Engineer: A lysine on one of the target's helices is ringed by binder side chains and backbone. The target is an AMMECR1 domain-containing protein from the FCB group, and the binder is a 63-residue minibinder.

Target: MILDHHVKQELLRTVRSYLSYKLGISDTKPVLSENPLYNQKTGIFVTLHKNQDLRGCIGHIIGHLPLKEALFEMAEAAAFSDPRFPPLSRNELQDISIEISILSELIPVDSIEKIIPGKHGVVLKQGFRQAVFLPQVAPEQGWDRDEMLSHLSMKAGLNPRAYLDKNTEFFVFTADVFSEEDDHE

Starting design: MKKKVHVFNAIRKDPKGGLYFIPAQHGKDFKAYSKEAIKRIEKFIEDHKDDLEQAFLKEVEID

Co-folded model of the target and the binder:
Amino acid sequence: MILDHHVKQELLRTVRSYLSYKLGISDTKPVLSENPLYNQKTGIFVTLHKNQDLRGCIGHIIGHLPLKEALFEMAEAAAFSDPRFPPLSRNELQDISIEISILSELIPVDSIEKIIPGKHGVVLKQGFRQAVFLPQVAPEQGWDRDEMLSHLSMKAGLNPRAYLDKNTEFFVFTADVFSEEDDHE
Amino acid sequence: MKKKVHVFNAIRKDPKGGLYFIPAQHGKDFKAYSKEAIKRIEKFIEDHKDDLEQAFLKEVEID
């Protein structure tokens, strides 16, 4: 999926308007414009930051809903149903910045050398255990590939070196990541 | 130098399409959660136990 600037701005504005509606600040539930791209089923994450700190982040890596439905569900979930945080309050909204990540399809890779931190999101799978990092995670943490994969192993509930095991599988994806803090244009 | 932090991971089975819902996987999941957050996470896991493919809250040590 290729998103131009005014599509990205519409998606961001729609999430903000929806949160205003859910919080009772606005009486108007937003509606997306008619765009065939919004019927596509892709992975999507909505991330909320409050003053540079994570405030909520929920999404799908494999999309089963059209973007026009998934956008609202992930926005609501990130704001009110992320158990790491209390539900978003009305007073917090002015301090929130919104980020949206639209994912490519997952591609299996046969070696960790094909994983490029900052470019790739990564899914690690070993048996019934799995975990994912979005592409922005490693750069935000200052991790090189080994540090990222060690943390991803722990995120899957495995020991830190599980990413070196022969039976560990990896999938990569890219994401178009855009936020309200990005410049217009 | 070592810190005790928590790692949270949850993957939901979507009964309608067989797809998974994964809470966002940011590196900031490696943190010392408050008692209140731990309670919310534990309640979330209990409330969704029939549709969670994987879920845990685990304490780990990191530098």

Analyst: That lysine is K155. The binder also meets the target's strands around F45, G59 and Q130, and its loop from P83 to P86. Every structure and binding effect we discuss is a computed prediction, with nothing measured.

Engineer: The first trial is F21->L, on the binder's second strand, where the phenylalanine only grazes the target's G59. Is it predicted to weaken the interaction?

Analyst: No, the modelled interaction is essentially unaffected. Leucine rests against the target's F45, I61 and V132 and forms a backbone hydrogen bond with G59, but these contacts bring no clear gain. F21 stays.

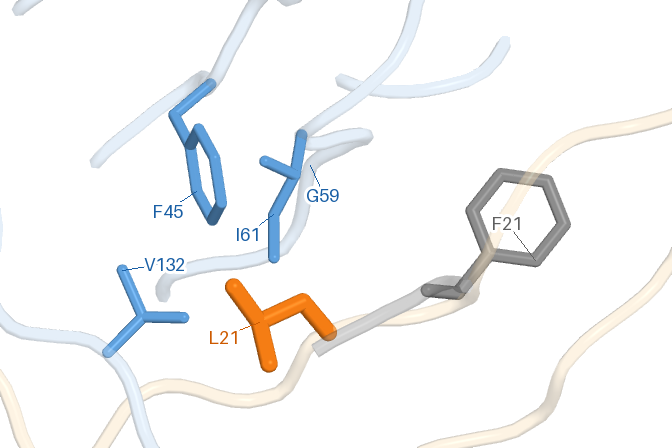
F21->L beside the target's F45, G59, I61 and V132, with the old side chain gray, the new one orange and target residues blue. In every panel, a dashed line is a polar contact in that particular model; only those that persist from model to model count as bonds in the text.

Engineer: Is F21->Y, which adds a hydroxyl to that ring, expected to enhance or reduce affinity?

Analyst: It is expected to do neither. Tyrosine lies against the target's F45 and I61, pairs with the G59 backbone and hydrogen-bonds to Q130. That polar bond may only repay the cost of shedding water. The starting sequence remains the working design.

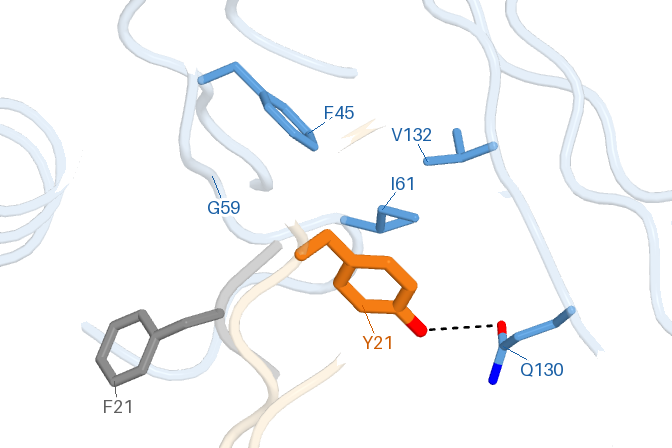
F21->Y with the target's F45, G59, I61, Q130 and V132.

Engineer: P23->G changes a binder loop proline that brushes the target's F45, C57 and I58. Is the variant a tighter or looser binder in the model?

Analyst: Tighter, by the prediction, and it becomes the working design. The glycine backbone hydrogen-bonds to the target's C57 backbone and to K155. Proline has no amide hydrogen and restricts the chain, so glycine probably lets the loop settle against these partners.

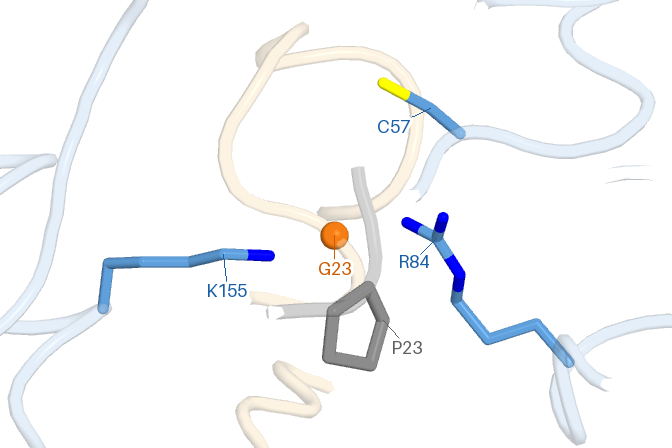
P23->G with the target's C57, R84 and K155.

Engineer: In the binder's loop, Q25 rests on the target's L54 and C57, and D29 forms salt bridges with R84 and K155. Does Q25->S/D29->S weaken the predicted interaction?

Analyst: No, it is computed to be about the same. S25 still touches L54, and S29 hydrogen-bonds to K155. The salt bridges appear dispensable, though one change could be masking the other. Neither is kept.

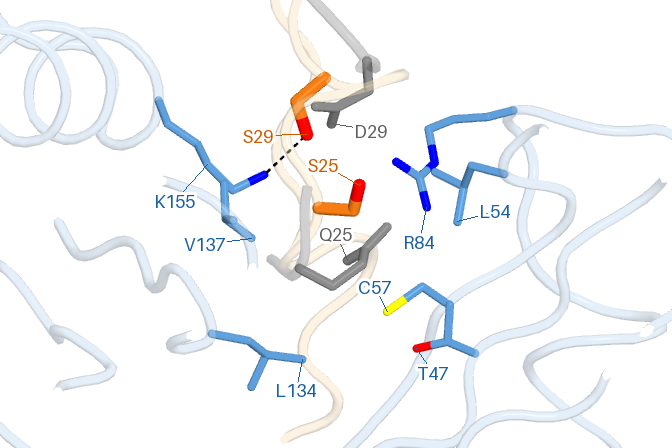
Q25->S/D29->S with the target's L54, C57, R84 and K155.

Engineer: In the working design, the binder's F21 now lies against the target's F45, I61, Q130 and V132, and pairs with the G59 backbone. What is F21->W expected to do to affinity?

Analyst: It is expected to enhance it. Tryptophan keeps those contacts and also reaches A131. Its larger double ring probably fills this mostly nonpolar patch more completely than leucine, phenylalanine or tyrosine. W21 joins G23 in the working design.

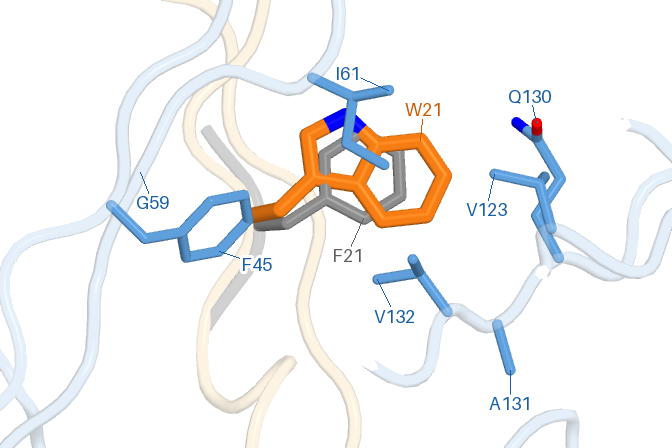
F21->W with the target's F45, G59, I61, Q130, A131 and V132.

Engineer: The binder's N9, on the first strand, hydrogen-bonds to the backbone of the target's Q130 and K155. G18, on the second, just skims H64. Is N9->L/G18->L modelled as tighter or looser?

Analyst: Looser in the model, so it is set aside. L9 touches the target's A131 and K155, and L18 touches H64 and L65. Leucine cannot replace asparagine's side-chain hydrogen bonds, which is a plausible cause, but losing the flexible glycine could also matter.

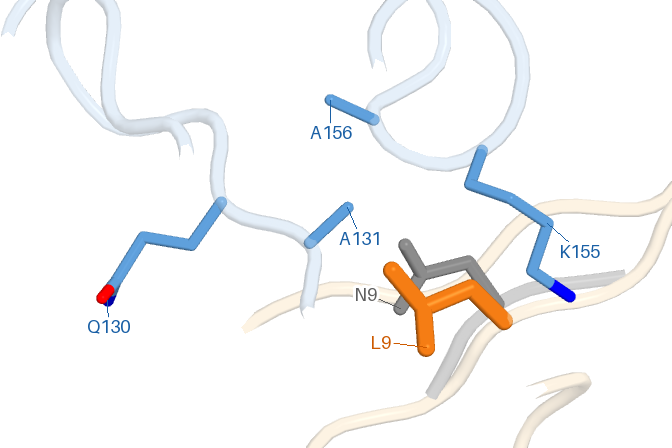
N9->L with the target's Q130, A131, K155 and A156.

Engineer: The binder's loop residue H26 has only marginal contact with the target's F133, V137 and K155. Would H26->A weaken the computed interaction?

Analyst: No, predicted binding hardly moves. Alanine sits against the target's F133, Q141 and W143, while the binder's G23 loses its bond to C57. The loop seems able to rearrange at little net cost. H26 stays.

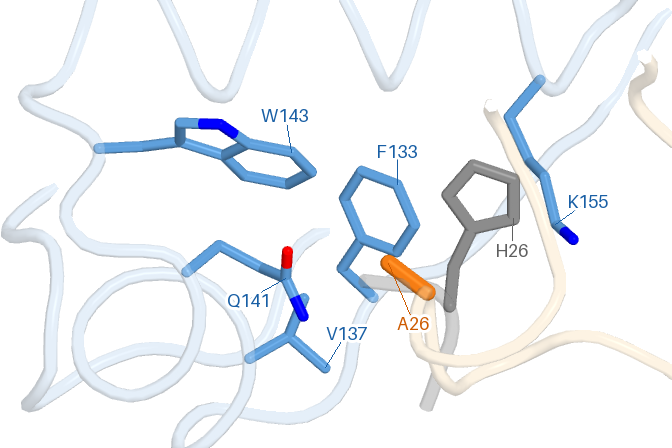
H26->A with the target's F133, V137, Q141, W143 and K155.

Engineer: The binder's A24, in the loop, touches the target's F45 and L134. I41, in the helix, leans on P83 and R84. Should we expect A24->M/I41->L to raise or lower affinity?

Analyst: The prediction is lower, so both are dropped. M24 contacts the target's A131 and V132 instead, while L41 keeps the same partners. The binder also loses the G23 bond to C57 and the Y33 contact with R84. Methionine may be too bulky here, but the two effects cannot be separated.

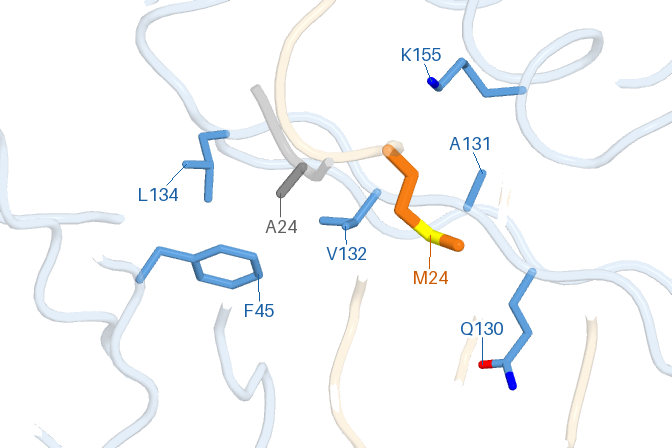
A24->M with the target's F45, A131, V132 and L134.

Engineer: D14, on the binder's first strand, hydrogen-bonds to the target's H60 and H64 and sits near the like-charged E73. Does D14->A come out tighter or looser in the prediction?

Analyst: Neither, as computed affinity matches the working design. Alanine scarcely reaches H60, though the binder's L19 and Y20 pick up contacts there. Relief from charge repulsion may offset the lost bonds. D14 is retained.

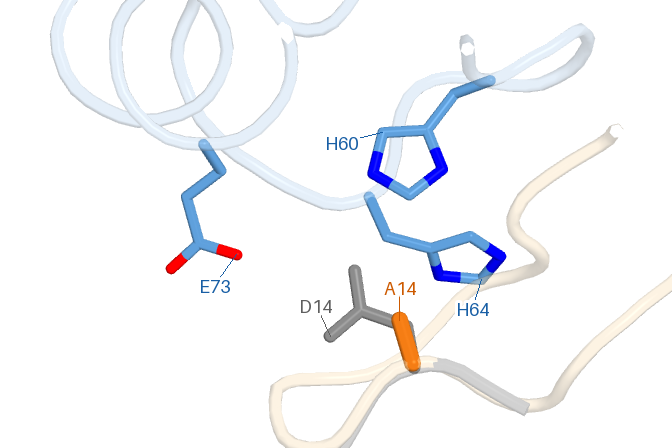
D14->A with the target's H60, H64 and E73.

Engineer: The binder's loop residue K16 touches the target's L65 and forms a salt bridge with E73. F44, in the helix, rests on P83. Is K16->A/F44->Q predicted to weaken the interaction?

Analyst: Yes, the modelled interaction is much weaker, and the pair is discarded. A16 keeps L65 but loses E73, and Q44 still meets P83, now with a polar amide. Either the missing salt bridge or the missing aromatic ring could be responsible.

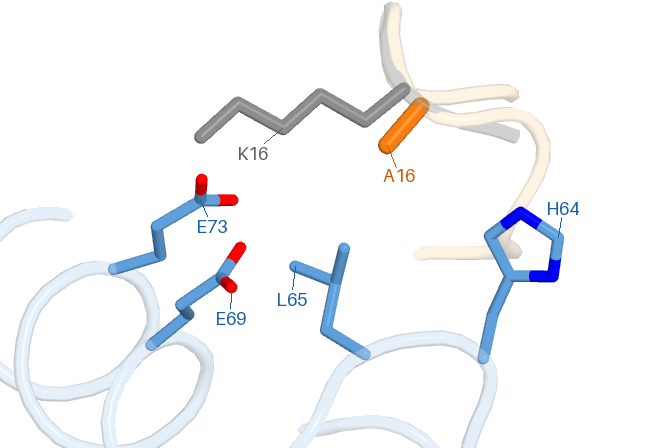
K16->A with the target's H64, L65, E69 and E73.

Engineer: The binder's Q25 now only skirts several target residues, including L54, C57 and L134. Is Q25->G expected to enhance or reduce affinity?

Analyst: No real shift is expected. Glycine lies loosely near the target's V132, F133, V137 and K155, while the binder's H26 gains contact with T47 and C57. The glutamine side chain seems to contribute little, and the working design is unchanged.

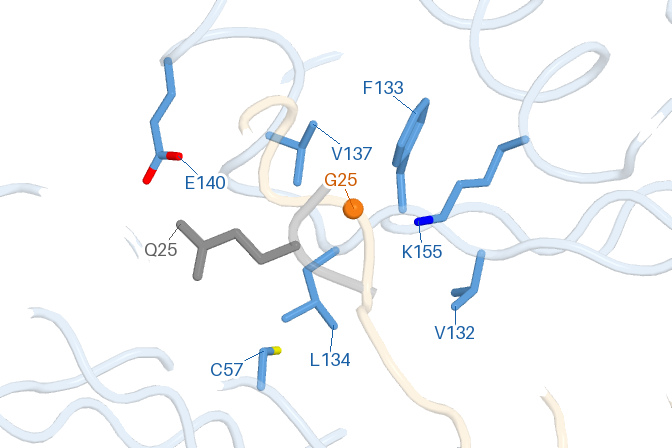
Q25->G with the target's C57, V132, F133, V137 and K155.

Engineer: F44->K changes only the binder's helix phenylalanine that rests on the target's P83. Is the modelled binding tighter or looser?

Analyst: Far looser in the model, so F44 stays. Lysine still touches P83, as glutamine did, so contact alone is evidently insufficient. Aromatic rings stack well on proline, and both polar replacements give that up. The ring may also support the binder's own fold.

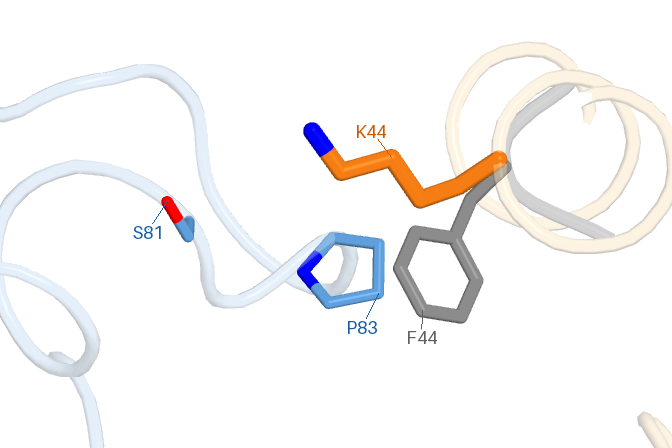
F44->K with the target's S81 and P83.

Engineer: F8, on the binder's first strand, lies against the target's P83 and R84, and its backbone hydrogen-bonds to K155. Does F8->N weaken the predicted interaction?

Analyst: Yes, it is computed to weaken it greatly, and F8 is kept. Asparagine preserves the backbone bond but loses the packing on P83 and R84. Farther off, the binder's K16 loses E73 and A24 loses F45. The ring probably helps seat the whole binder.

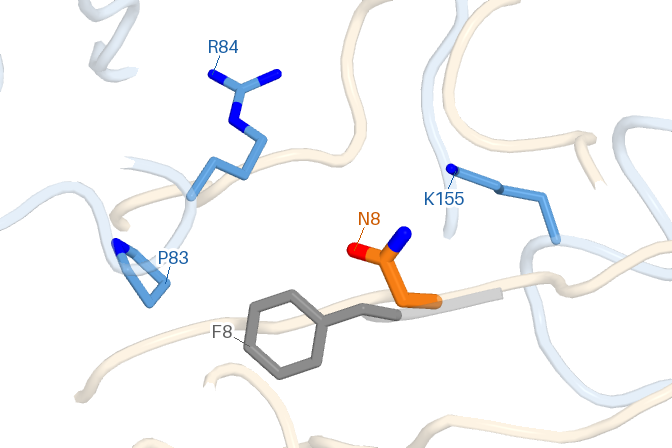
F8->N with the target's P83, R84 and K155.

Engineer: The binder's K16 has its contacts with the target's L65 and E73. R40, in the helix, hydrogen-bonds to the backbone of P83 and R84 and lies along P83, F85 and P86. Which way is K16->Q/R40->L expected to move affinity?

Analyst: A large reduction is expected, so neither is adopted. Q16 only grazes the target's H64, and L40 hardly reaches P83. Arginine's length and hydrogen-bond donors suit a loop's backbone carbonyls, and leucine has neither. The E73 salt bridge goes too, so R40 cannot be singled out.

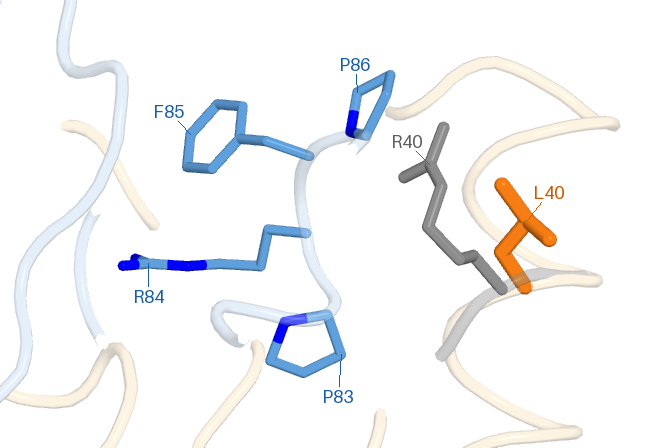
R40->L with the target's P83, R84, F85 and P86.

Engineer: F8->E/E61->T replaces the binder's ring on the target's P83 and R84, along with a third-strand glutamate that brushes M154. Is it a tighter or looser binder in the prediction?

Analyst: Much looser, as modelled, and it is not carried forward. E8 keeps the backbone bond and forms salt bridges with the target's R84 and K155, but loses P83. T61 has no lasting target contact. Taken with F8->N, this suggests that charge pairing cannot replace the ring, although T61 may contribute.

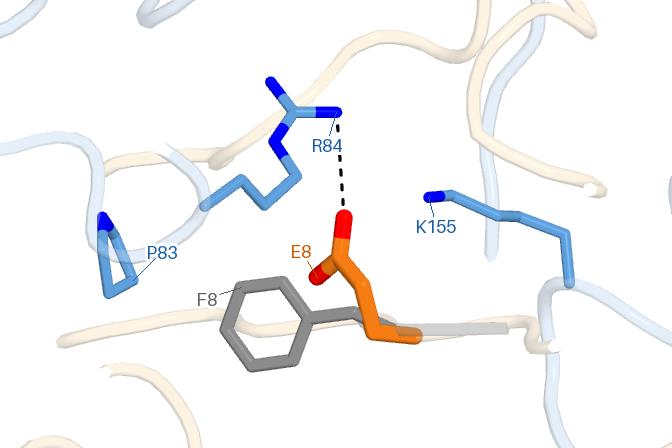
F8->E with the target's P83, R84 and K155.

Engineer: Q54, on the binder's third strand, touches the target's R129 and hydrogen-bonds to the Q130 backbone. Is Q54->I predicted to weaken the interaction?

Analyst: Yes, the computed interaction weakens, so Q54 stays. Isoleucine rests on R129 and Q130, but its side chain cannot hydrogen-bond. That probably leaves a target backbone group without a partner, which the added packing does not make up for.

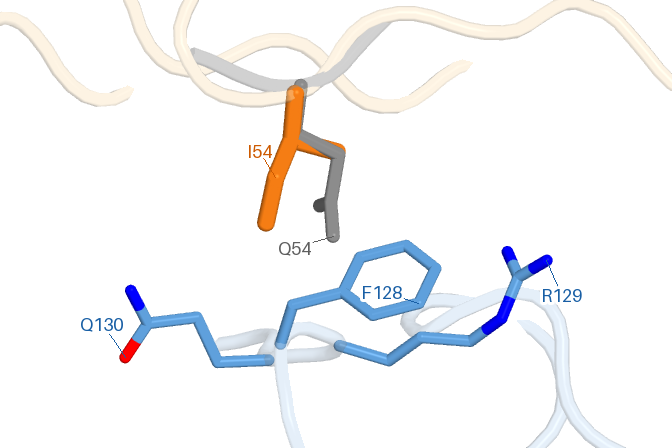
Q54->I with the target's F128, R129 and Q130.

Engineer: L19, on the binder's second strand, just grazes the target's G59 and H60. F30, in the loop, lies against H151 and M154. Is L19->F/F30->L expected to enhance or reduce affinity?

Analyst: It is expected to enhance it, and both changes enter the working design. The local contacts do not explain why: F19 remains marginal, and L30 only skims the target's Q141, W143 and H151. Elsewhere, the binder's Y20 gains a hydrogen bond to E73 and the Q25 backbone gains one to R84, while G23 loses its bond to C57. The binder may settle differently, but neither change can be credited alone.

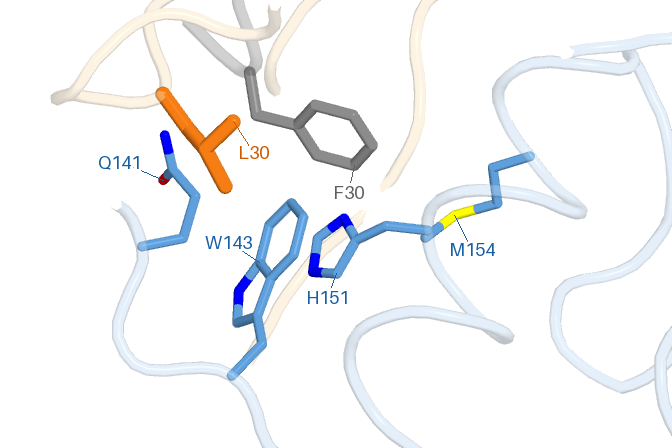
F30->L with the target's Q141, W143, H151 and M154.

Engineer: Which design comes out best overall?

Analyst: The one carrying L19->F/F21->W/P23->G/F30->L. It is predicted to bind far better than the start, with a confidently modelled interface.

Final design: MKKKVHVFNAIRKDPKGGFYWIGAQHGKDLKAYSKEAIKRIEKFIEDHKDDLEQAFLKEVEID

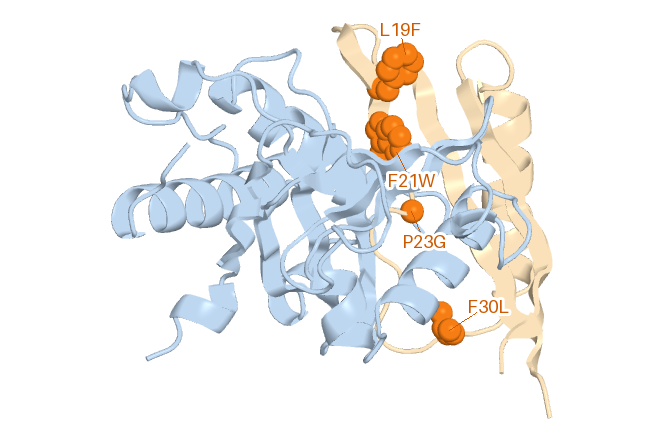
The whole final complex, with the target pale blue, the binder pale orange and side chains that differ from the start as orange spheres.

Engineer: So what does this target want from a binder?

Analyst: The predictions favor aromatic rings at binder positions 8 and 44 against the target's P83, and tryptophan at 21 over F45, I61 and V132. They favor glycine over proline at 23, with its backbone bonded to K155, and glutamine at 54 to bond with the Q130 backbone. Paired changes give less certain support for keeping N9, K16, a small residue at 24 and R40, and for combining F19 with L30. Binder positions 14, 25, 26 and 29 tolerate the smaller residues tried.

The predictions argue against polar or charged replacements for the rings on P83, even with new salt bridges, and against trading side chains that hydrogen-bond to the target's backbone for purely nonpolar ones.